Client: The target is a TonB-like protein from Gallaecimonas pentaromativorans, with this sequence: MKRILLPALLALAGCSEQPEPQACQGLAACAAQMQQRVVSHADWVCHPELAQYLVVVTVRLDRQGQALGLGVSHSSGNSMVDNQSLEAVQQSLPLYEVSSLSDADFAEASEINFTFAGLDR

The starting binder is a nanobody, numbered sequentially along its chain: QVQLQESGGGLVQAGGSLRLSCVASGRTGSFDLDVWFRQAPGKERKFVAAIMGGVTLYAESVKGRFTISRDNAKNTVHLQMNSLKPEDTAVYYCHSWVQEPNVDYWGKGTQVTVSS

The predicted pose of the binder on its target:
Amino acid sequence: MKRILLPALLALAGCSEQPEPQACQGLAACAAQMQQRVVSHADWVCHPELAQYLVVVTVRLDRQGQALGLGVSHSSGNSMVDNQSLEAVQQSLPLYEVSSLSDADFAEASEINFTFAGLDR
Amino acid sequence: QVQLQESGGGLVQAGGSLRLSCVASGRTGSFDLDVWFRQAPGKERKFVAAIMGGVTLYAESVKGRFTISRDNAKNTVHLQMNSLKPEDTAVYYCHSWVQEPNVDYWGKGTQVTVSS
Repeated sequence: MKRILLPALLALAGCSEQPEPQACQGLAACAAQMQQRVVSHADWVCHPELAQYLVVVTVRLDRQGQALGLGVSHSSGNSMVDNQSLEAVQQSLPLYEVSSLSDADFAEASEINFTFAGLDR
Repeated sequence: QVQLQESGGGLVQAGGSLRLSCVASGRTGSFDLDVWFRQAPGKERKFVAAIMGGVTLYAESVKGRFTISRDNAKNTVHLQMNSLKPEDTAVYYCHSWVQEPNVDYWGKGTQVTVSS
């Protein structure tokens, strides 16, 4: 089992703008798109009073982008923040971007880490 | 035992720069995640910047002014702080995490004071 550490891109759009859907080609582009979609569902990252928190959620995927396993791999220490980050990944399922990857790239993307951190304005 | 030690803090005038370092000892391998937090007196500790696998993430309040980087050969994480403001005054802590076996490390902190 290969693991790919995909830090979340904390796009400012997650607070005020929706990411545009785009076709992706290749591991890096598809990973970036998945991160944008996932983070867009994590409302807590936009709340300045939660800026002390960081959480990593790990998901294991089938070829269709459905979760075979999902969990918090690095807890923030706050169960509310952890649960909302899990829910953000769940709301993004299926992560359909993986279905466009080659078999070799999918083997690398079959386990993904999403990193969420609070924004301090 | 693994220990993180911050250095590079001090007193600086607004508009100035400082470079913080966090050196890990007692471990030869790299960490999966490295983070800088800061804590002003009487306030909650807050996220500043993180690096994981070469990808970086910044708090909105420091984006464009601070740069996190990692020197794997020296097992050291840096925070370059430019255009410092009085509101950047805080104790800065480094935090490192290893996914397997899932262990966190914290430094003891270094004081940064920005005067006007």

Consultant: Every structure and binding outcome here is a computed prediction, with no experiment behind it.

Client: Binder Gln99, in CDR3, grazes the target's Leu5, Thr58, Ser73 and Asn113. Does Q99M reduce predicted affinity?

Consultant: No, predicted affinity increases, and Q99M is carried forward. Met99 lightly touches target Arg3, Thr58 and Asn113, while binder His95 loses its hydrogen bond to target His74. These contacts don't explain the gain.

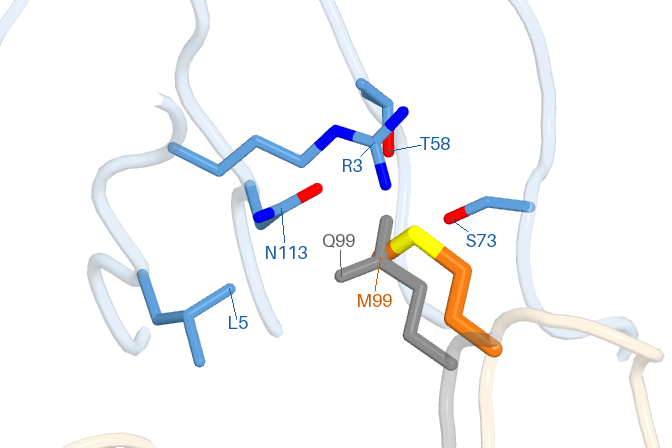
Q99M, with the old side chain gray, the new one orange, and target Arg3, Leu5, Thr58, Ser73 and Asn113 blue. Throughout, dashed lines are the polar contacts of just the one model drawn; the text goes by what most predictions agree on, which may be fewer bonds.

Client: Binder Trp97, in CDR3, rests against target Ser73 and His74. With W97N, is modelled binding tightened or loosened?

Consultant: Greatly loosened, by the look of the prediction, which finds no reliable placement for the binder. Small, polar asparagine probably cannot replace the broad ring covering this target strand.

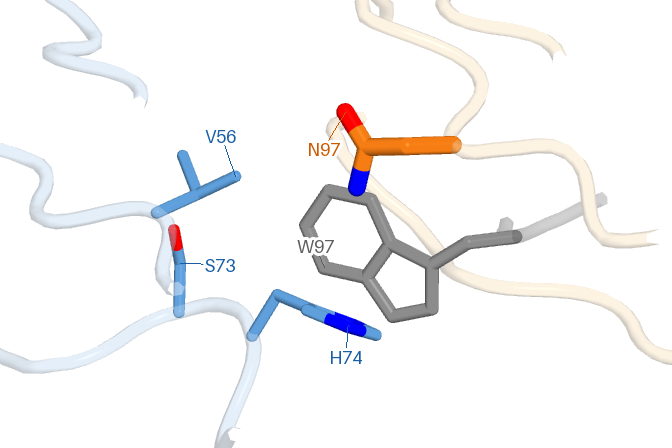
W97N, with target Val56, Ser73 and His74.

Client: Binder Val55, in CDR2, sits against target Pro7. If V55L were made, would you expect a stronger or weaker binder?

Consultant: Weaker, the prediction says. Leu55 gives up Pro7 and only brushes target Leu6. Leucine branches farther from the backbone than valine, which may fit the proline ring less well.

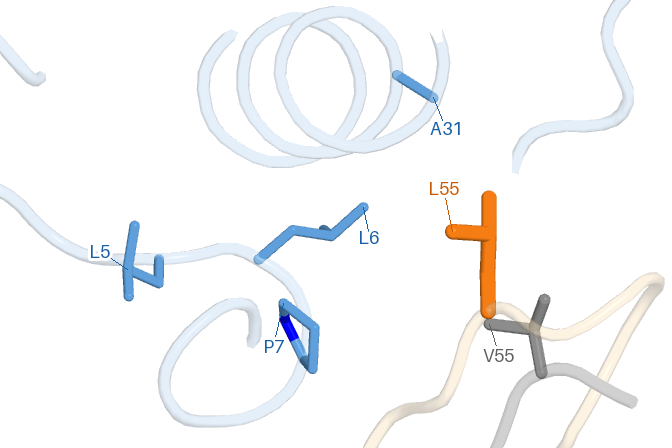
V55L, with target Leu5, Leu6, Pro7 and Ala31.

Client: Binder Met99 lightly touches target Arg3, Thr58 and Asn113. Would M99H likely compromise the predicted hold?

Consultant: Yes, severe weakening is predicted, and the binding arrangement becomes uncertain. A rigid, polar ring may fit poorly where the flexible chains of methionine and glutamine are accommodated. Met99 stays.

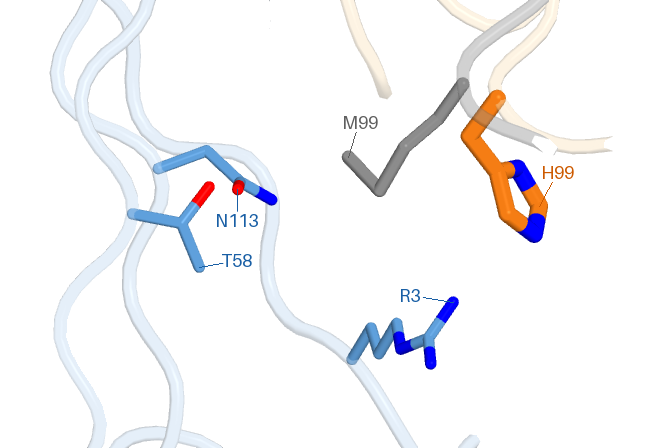
M99H laid onto the earlier design's pose, with target Arg3, Thr58 and Asn113.

Client: Binder Asp32, in CDR1, has no consistent target contact, and binder Thr56, in CDR2, skims target Pro7. Do D32N and T56E together reduce predicted affinity?

Consultant: Yes, computed affinity falls sharply, with no dependable model of the complex. One mutation removes a negative charge and the other adds one, but neither can be blamed separately.

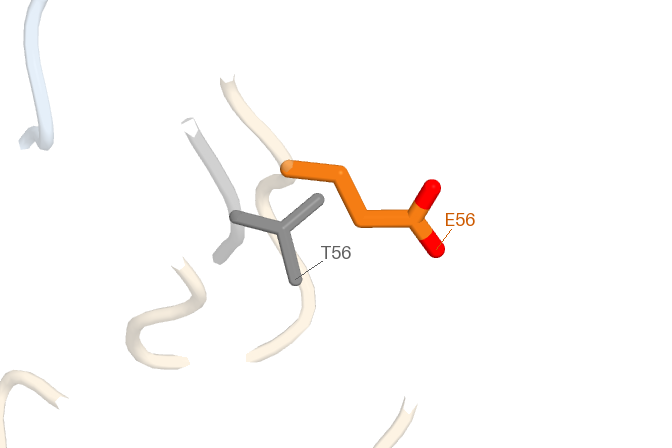
T56E, with no target residue close enough to be drawn.

Client: Binder Leu57, in CDR2, makes glancing contact with target Pro7, Ala8, Leu9, Thr115 and Ala117. With L57Y, is modelled binding tightened or loosened?

Consultant: Much loosened in the model, and the binder has no clear docking position. Tyrosine's long, rigid ring and hydroxyl may be awkward among these mostly nonpolar neighbours.

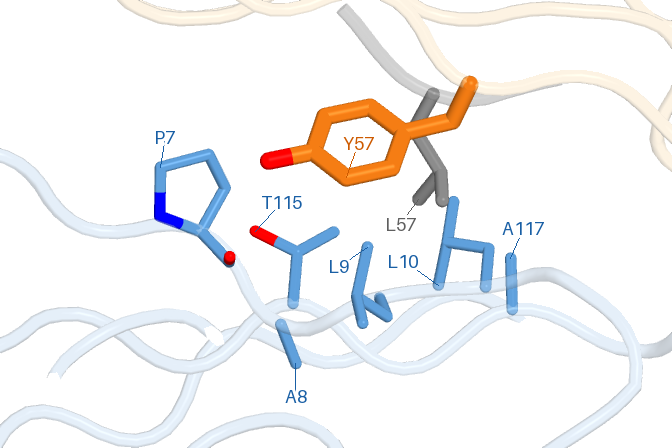
L57Y, with target Pro7, Ala8, Leu9, Leu10, Thr115 and Ala117.

Client: Binder Ala59, in CDR2, just reaches target Asp120. With A59T, would you expect a stronger or weaker binder?

Consultant: Stronger, by prediction, so the best design so far now carries Q99M and A59T. Thr59 nestles against target Asp120 and hydrogen-bonds to its backbone and side chain. Binder Lys46 loses its packing and salt bridge with that aspartate, and binder Ser61 loses its backbone-to-backbone bond there. The new hydroxyl apparently anchors this loop well enough to outweigh those losses.

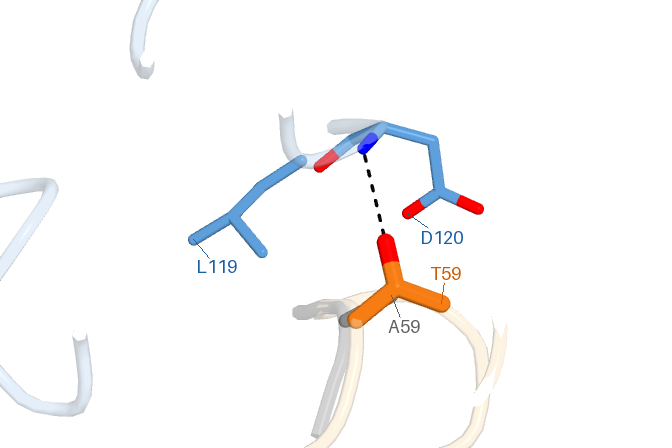
A59T, with target Leu119 and Asp120.

Client: Binder Val55 still leans on target Pro7. Would V55I likely compromise the predicted hold?

Consultant: Unlikely; the modelled hold stays about the same, and Val55 is retained. Ile55 keeps Pro7 and adds target Leu6, while binder Met52 gains contact with target Val56. Isoleucine branches next to the backbone as valine does, perhaps preserving the fit that leucine loses.

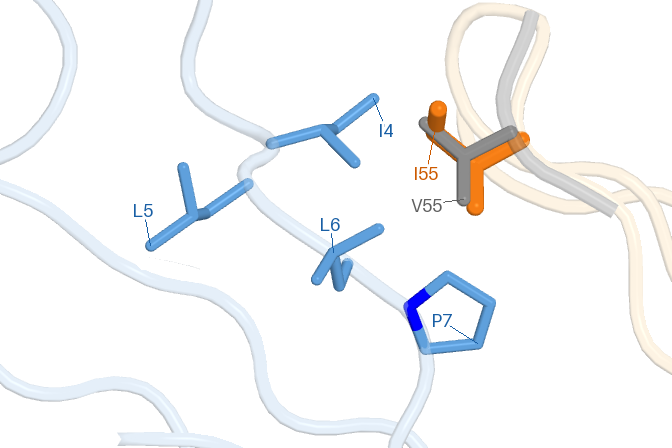
V55I, with target Ile4, Leu5, Leu6 and Pro7.

Client: Binder Leu33, in CDR1, presses against target Leu54. Does L33F reduce predicted affinity?

Consultant: Yes, predicted affinity drops steeply, and no trustworthy bound arrangement emerges. Phenylalanine is hydrophobic too, so the likely trouble is a large, flat ring crowding the target strand.

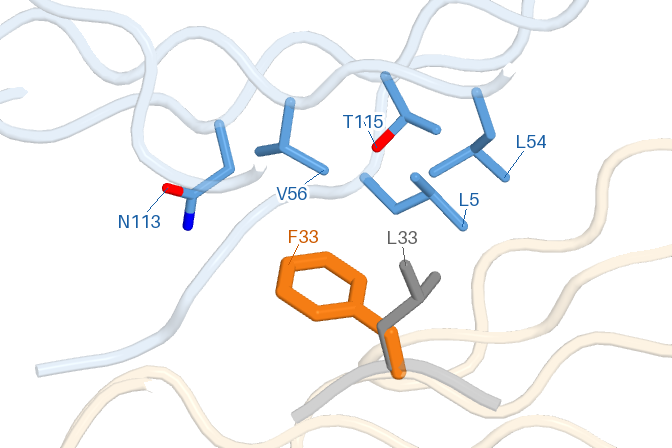
L33F laid onto the earlier design's pose, with target Leu5, Leu54, Val56, Asn113 and Thr115.

Client: Binder Asp32 has no regular partner on the target. With D32E, is modelled binding tightened or loosened?

Consultant: Loosened, going by the prediction. Glu32 keeps the charge and likewise finds no lasting partner, so the contacts offer no explanation. The longer side chain might affect the shape of CDR1.

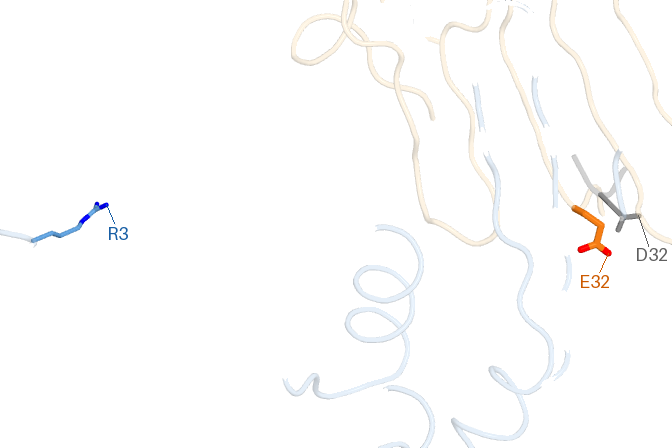
D32E, with target Arg3.

Client: Binder Val55 lies against target Pro7, and binder His95, in CDR3, only grazes target His74. If V55Y and H95F were made together, would you expect a stronger or weaker binder?

Consultant: Stronger, as computed, and both join the best design so far. Tyr55 keeps the Pro7 contact, Phe95 settles against His74, and binder framework residue Phe37 now meets target Leu54. Aromatic rings pair well with both proline and histidine, so either mutation could be responsible.

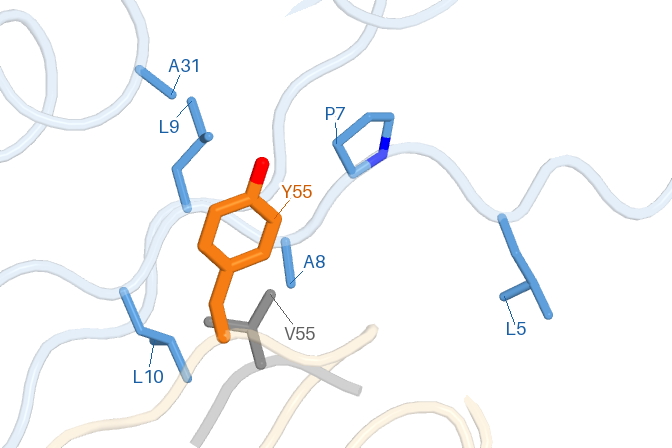
V55Y, with target Leu5, Pro7, Ala8, Leu9, Leu10 and Ala31.

Client: Binder Val35, in CDR1, also contacts target Leu54. Would V35D likely compromise the predicted hold?

Consultant: Yes, the expected hold is far weaker, and the binder cannot be placed with confidence. Burying a carboxylate against leucine probably strips away its water without offering a polar partner.

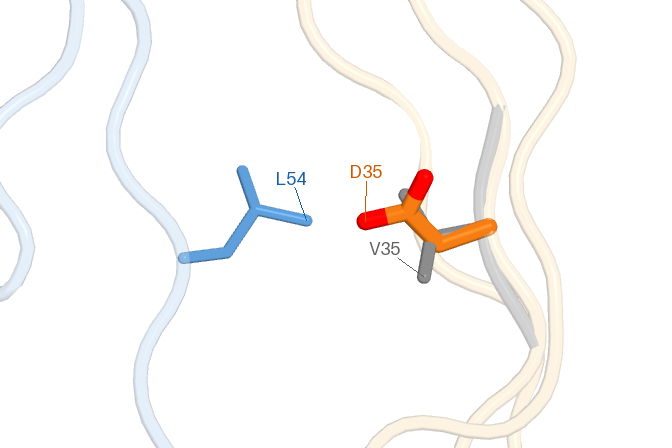
V35D laid onto the earlier design's pose, with target Leu54.

Client: Binder Leu57 now brushes only target Thr115 and Ala117. Does L57R reduce predicted affinity?

Consultant: Yes, modelled affinity decreases. Arg57 lies against target Ala8, binder Lys46 regains its salt bridge to target Asp120, and binder Phe95 reaches target Leu54. However, binder Val35, Phe37 and Phe47 all lose Leu54. Disrupting that hydrophobic cluster probably costs more than the new contacts repay.

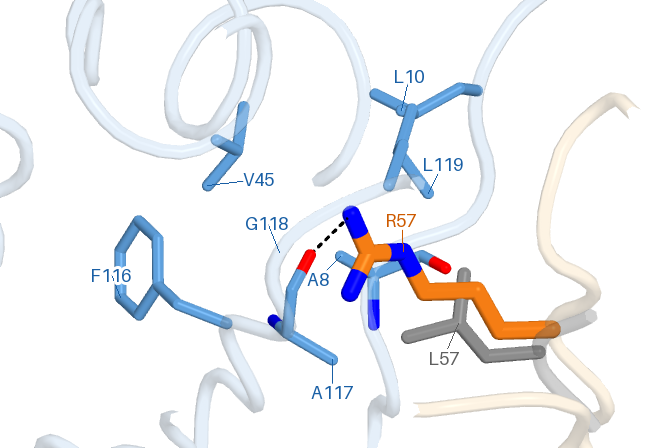
L57R, with target Ala8, Leu10, Phe116, Ala117 and Leu119.

Client: Binder Asn102, in CDR3, skims target Ser73 and His74. With N102Y, is modelled binding tightened or loosened?

Consultant: Loosened, according to the model. Tyr102 rests on Ser73, and binder Leu33, Glu44 and Asp104 gain packing with target Thr115, Gln52 and His74, respectively. The added contacts don't account for the decline, and they show that touching more of the target need not help.

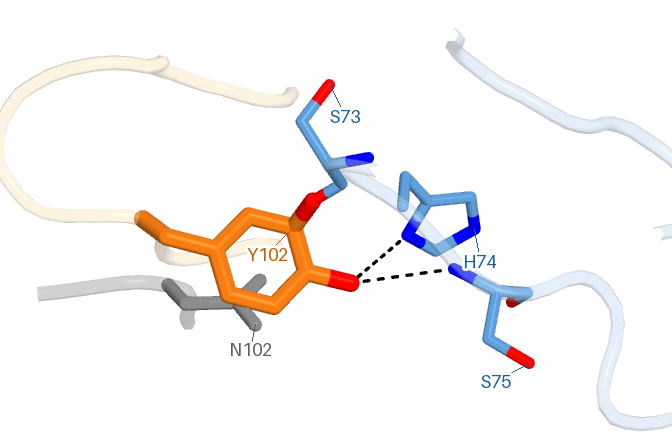
N102Y, with target Ser73, His74 and Ser75.

Client: Binder Leu57 remains in light contact with target Thr115 and Ala117. If L57Q were made, would you expect a stronger or weaker binder?

Consultant: Weaker, in the prediction. Gln57 meets target Leu10, while binder Phe47 loses target Leu54. Taken with tyrosine and arginine, this suggests that a compact, nonpolar side chain here helps keep the neighbouring interface seated.

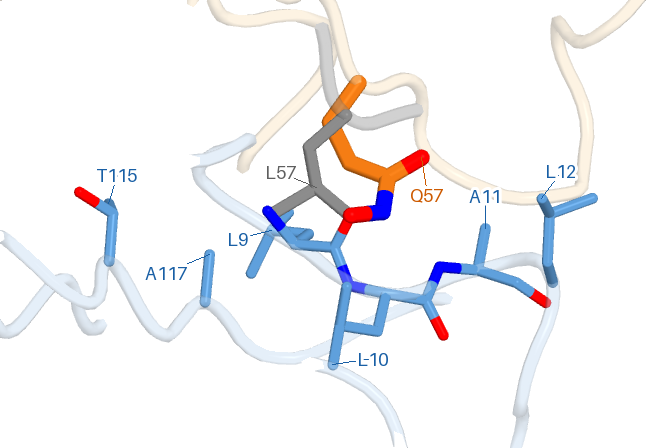
L57Q, with target Leu9, Leu10, Leu12, Thr115 and Ala117.

Client: Binder Val35 sits against target Leu54. Would V35I likely compromise the predicted hold?

Consultant: Yes, the computed hold weakens greatly. Ile35 still contacts Leu54 and binder Phe95 joins it, but binder Phe37 and Phe47 lose that leucine, with Phe47 picking up target Leu10. Binder Glu60 also loses its backbone hydrogen bond to target Asp120. One extra carbon seems enough to upset a snug cluster.

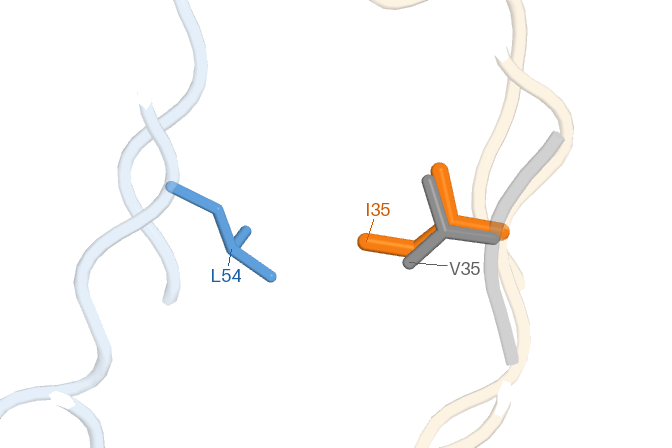
V35I, with target Leu54.

Client: Binder Asp104, in CDR3, hydrogen-bonds to target His74. Does D104R reduce predicted affinity?

Consultant: Yes, a large decrease is predicted. Arg104 still hydrogen-bonds to His74 and also lies against it, so the contacts alone don't explain this. A short, negative hydrogen-bond acceptor may suit the histidine better than a long, positive donor.

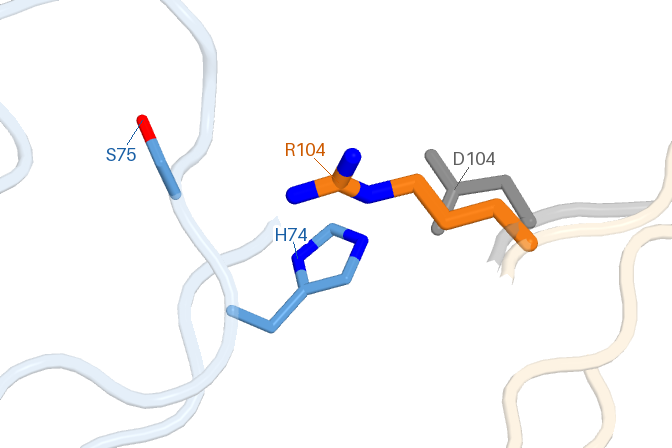
D104R, with target His74 and Ser75.

Client: Binder Asp32 now grazes target Leu5, while binder Thr59 rests against target Asp120 and hydrogen-bonds to it. With D32M and T59L, is modelled binding tightened or loosened?

Consultant: Greatly loosened, by the look of the model. Met32 has no stable contact, and Leu59 touches target Leu119 and Asp120 without the hydrogen bonds. Binder Leu33 and Val35 lose target Leu54 as binder Phe95 gains it. The backbone bond from binder Phe47 to target Ala51 gives way to one from binder Arg45 to target Gln52. Losing threonine's hydroxyl plausibly contributes, but the mutations' effects cannot be separated.

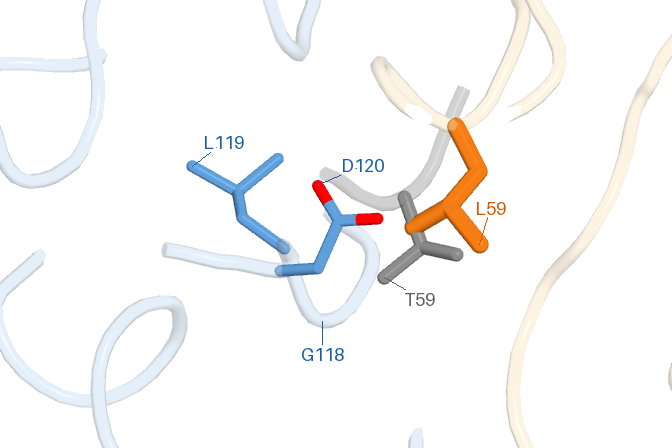
T59L, with target Gly118, Leu119 and Asp120.

Client: Binder Asn102 lightly touches target Ser73 and His74. If N102S were made, would you expect a stronger or weaker binder?

Consultant: Neither; predicted binding is comparable, so Asn102 stays. Ser102 just brushes Ser73. This peripheral position seems to accept small polar side chains more readily than bulky tyrosine.

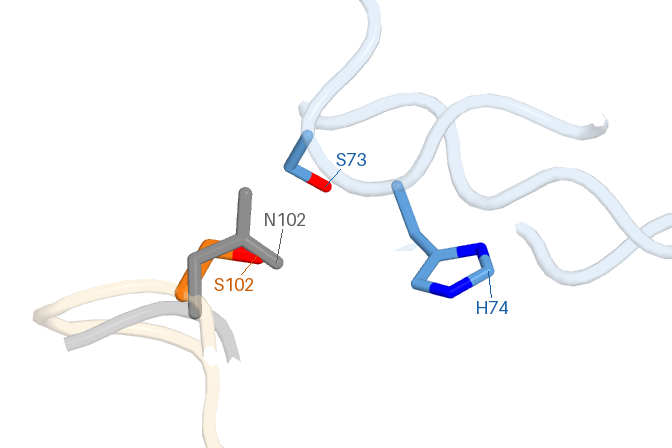
N102S, with target Ser73 and His74.

Client: Which design is best overall?

Consultant: The one carrying V55Y, A59T, H95F and Q99M. It is predicted to bind far better than the starting design, with a confidently modelled interface. Its sequence is: QVQLQESGGGLVQAGGSLRLSCVASGRTGSFDLDVWFRQAPGKERKFVAAIMGGYTLYTESVKGRFTISRDNAKNTVHLQMNSLKPEDTAVYYCFSWVMEPNVDYWGKGTQVTVSS

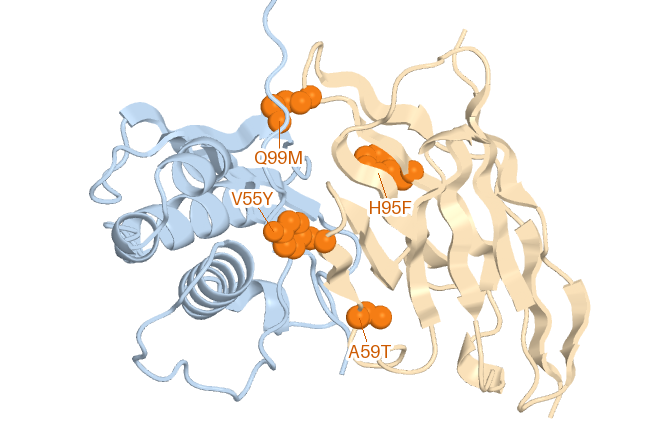
The whole final complex, with the target pale blue, the binder pale orange and the side chains that differ from the start as orange spheres.

Client: What does this target want from a binder?

Consultant: The predictions favor a closely fitted hydrophobic cluster around target Leu54, formed by binder Leu33, Val35, Phe37 and Phe47, with Phe47 also bonding backbone to backbone with target Ala51. At target His74, they favor the binder's large aromatic Trp97 and short, acidic Asp104. At target Asp120, they favor a small hydrogen-bonding side chain, binder Thr59, supported by its neighbours Glu60 and Ser61.

Binder position 55 does best when it keeps contact with target Pro7. Tyrosine there and binder Phe95 against target His74 are favored as a pair, though their separate contributions are unknown. The binder's Met99, Leu57 and Asp32 are also preferred, despite making little direct contact.

The predictions argue against extra bulk at binder positions 33 and 35, a charge at 35, a small polar residue at 97 and arginine at 104. They also disfavor leucine at 55, larger or more polar residues at 57, histidine at 99 and tyrosine at 102. New contacts that come at the expense of the cluster around target Leu54 consistently go with weaker predicted binding.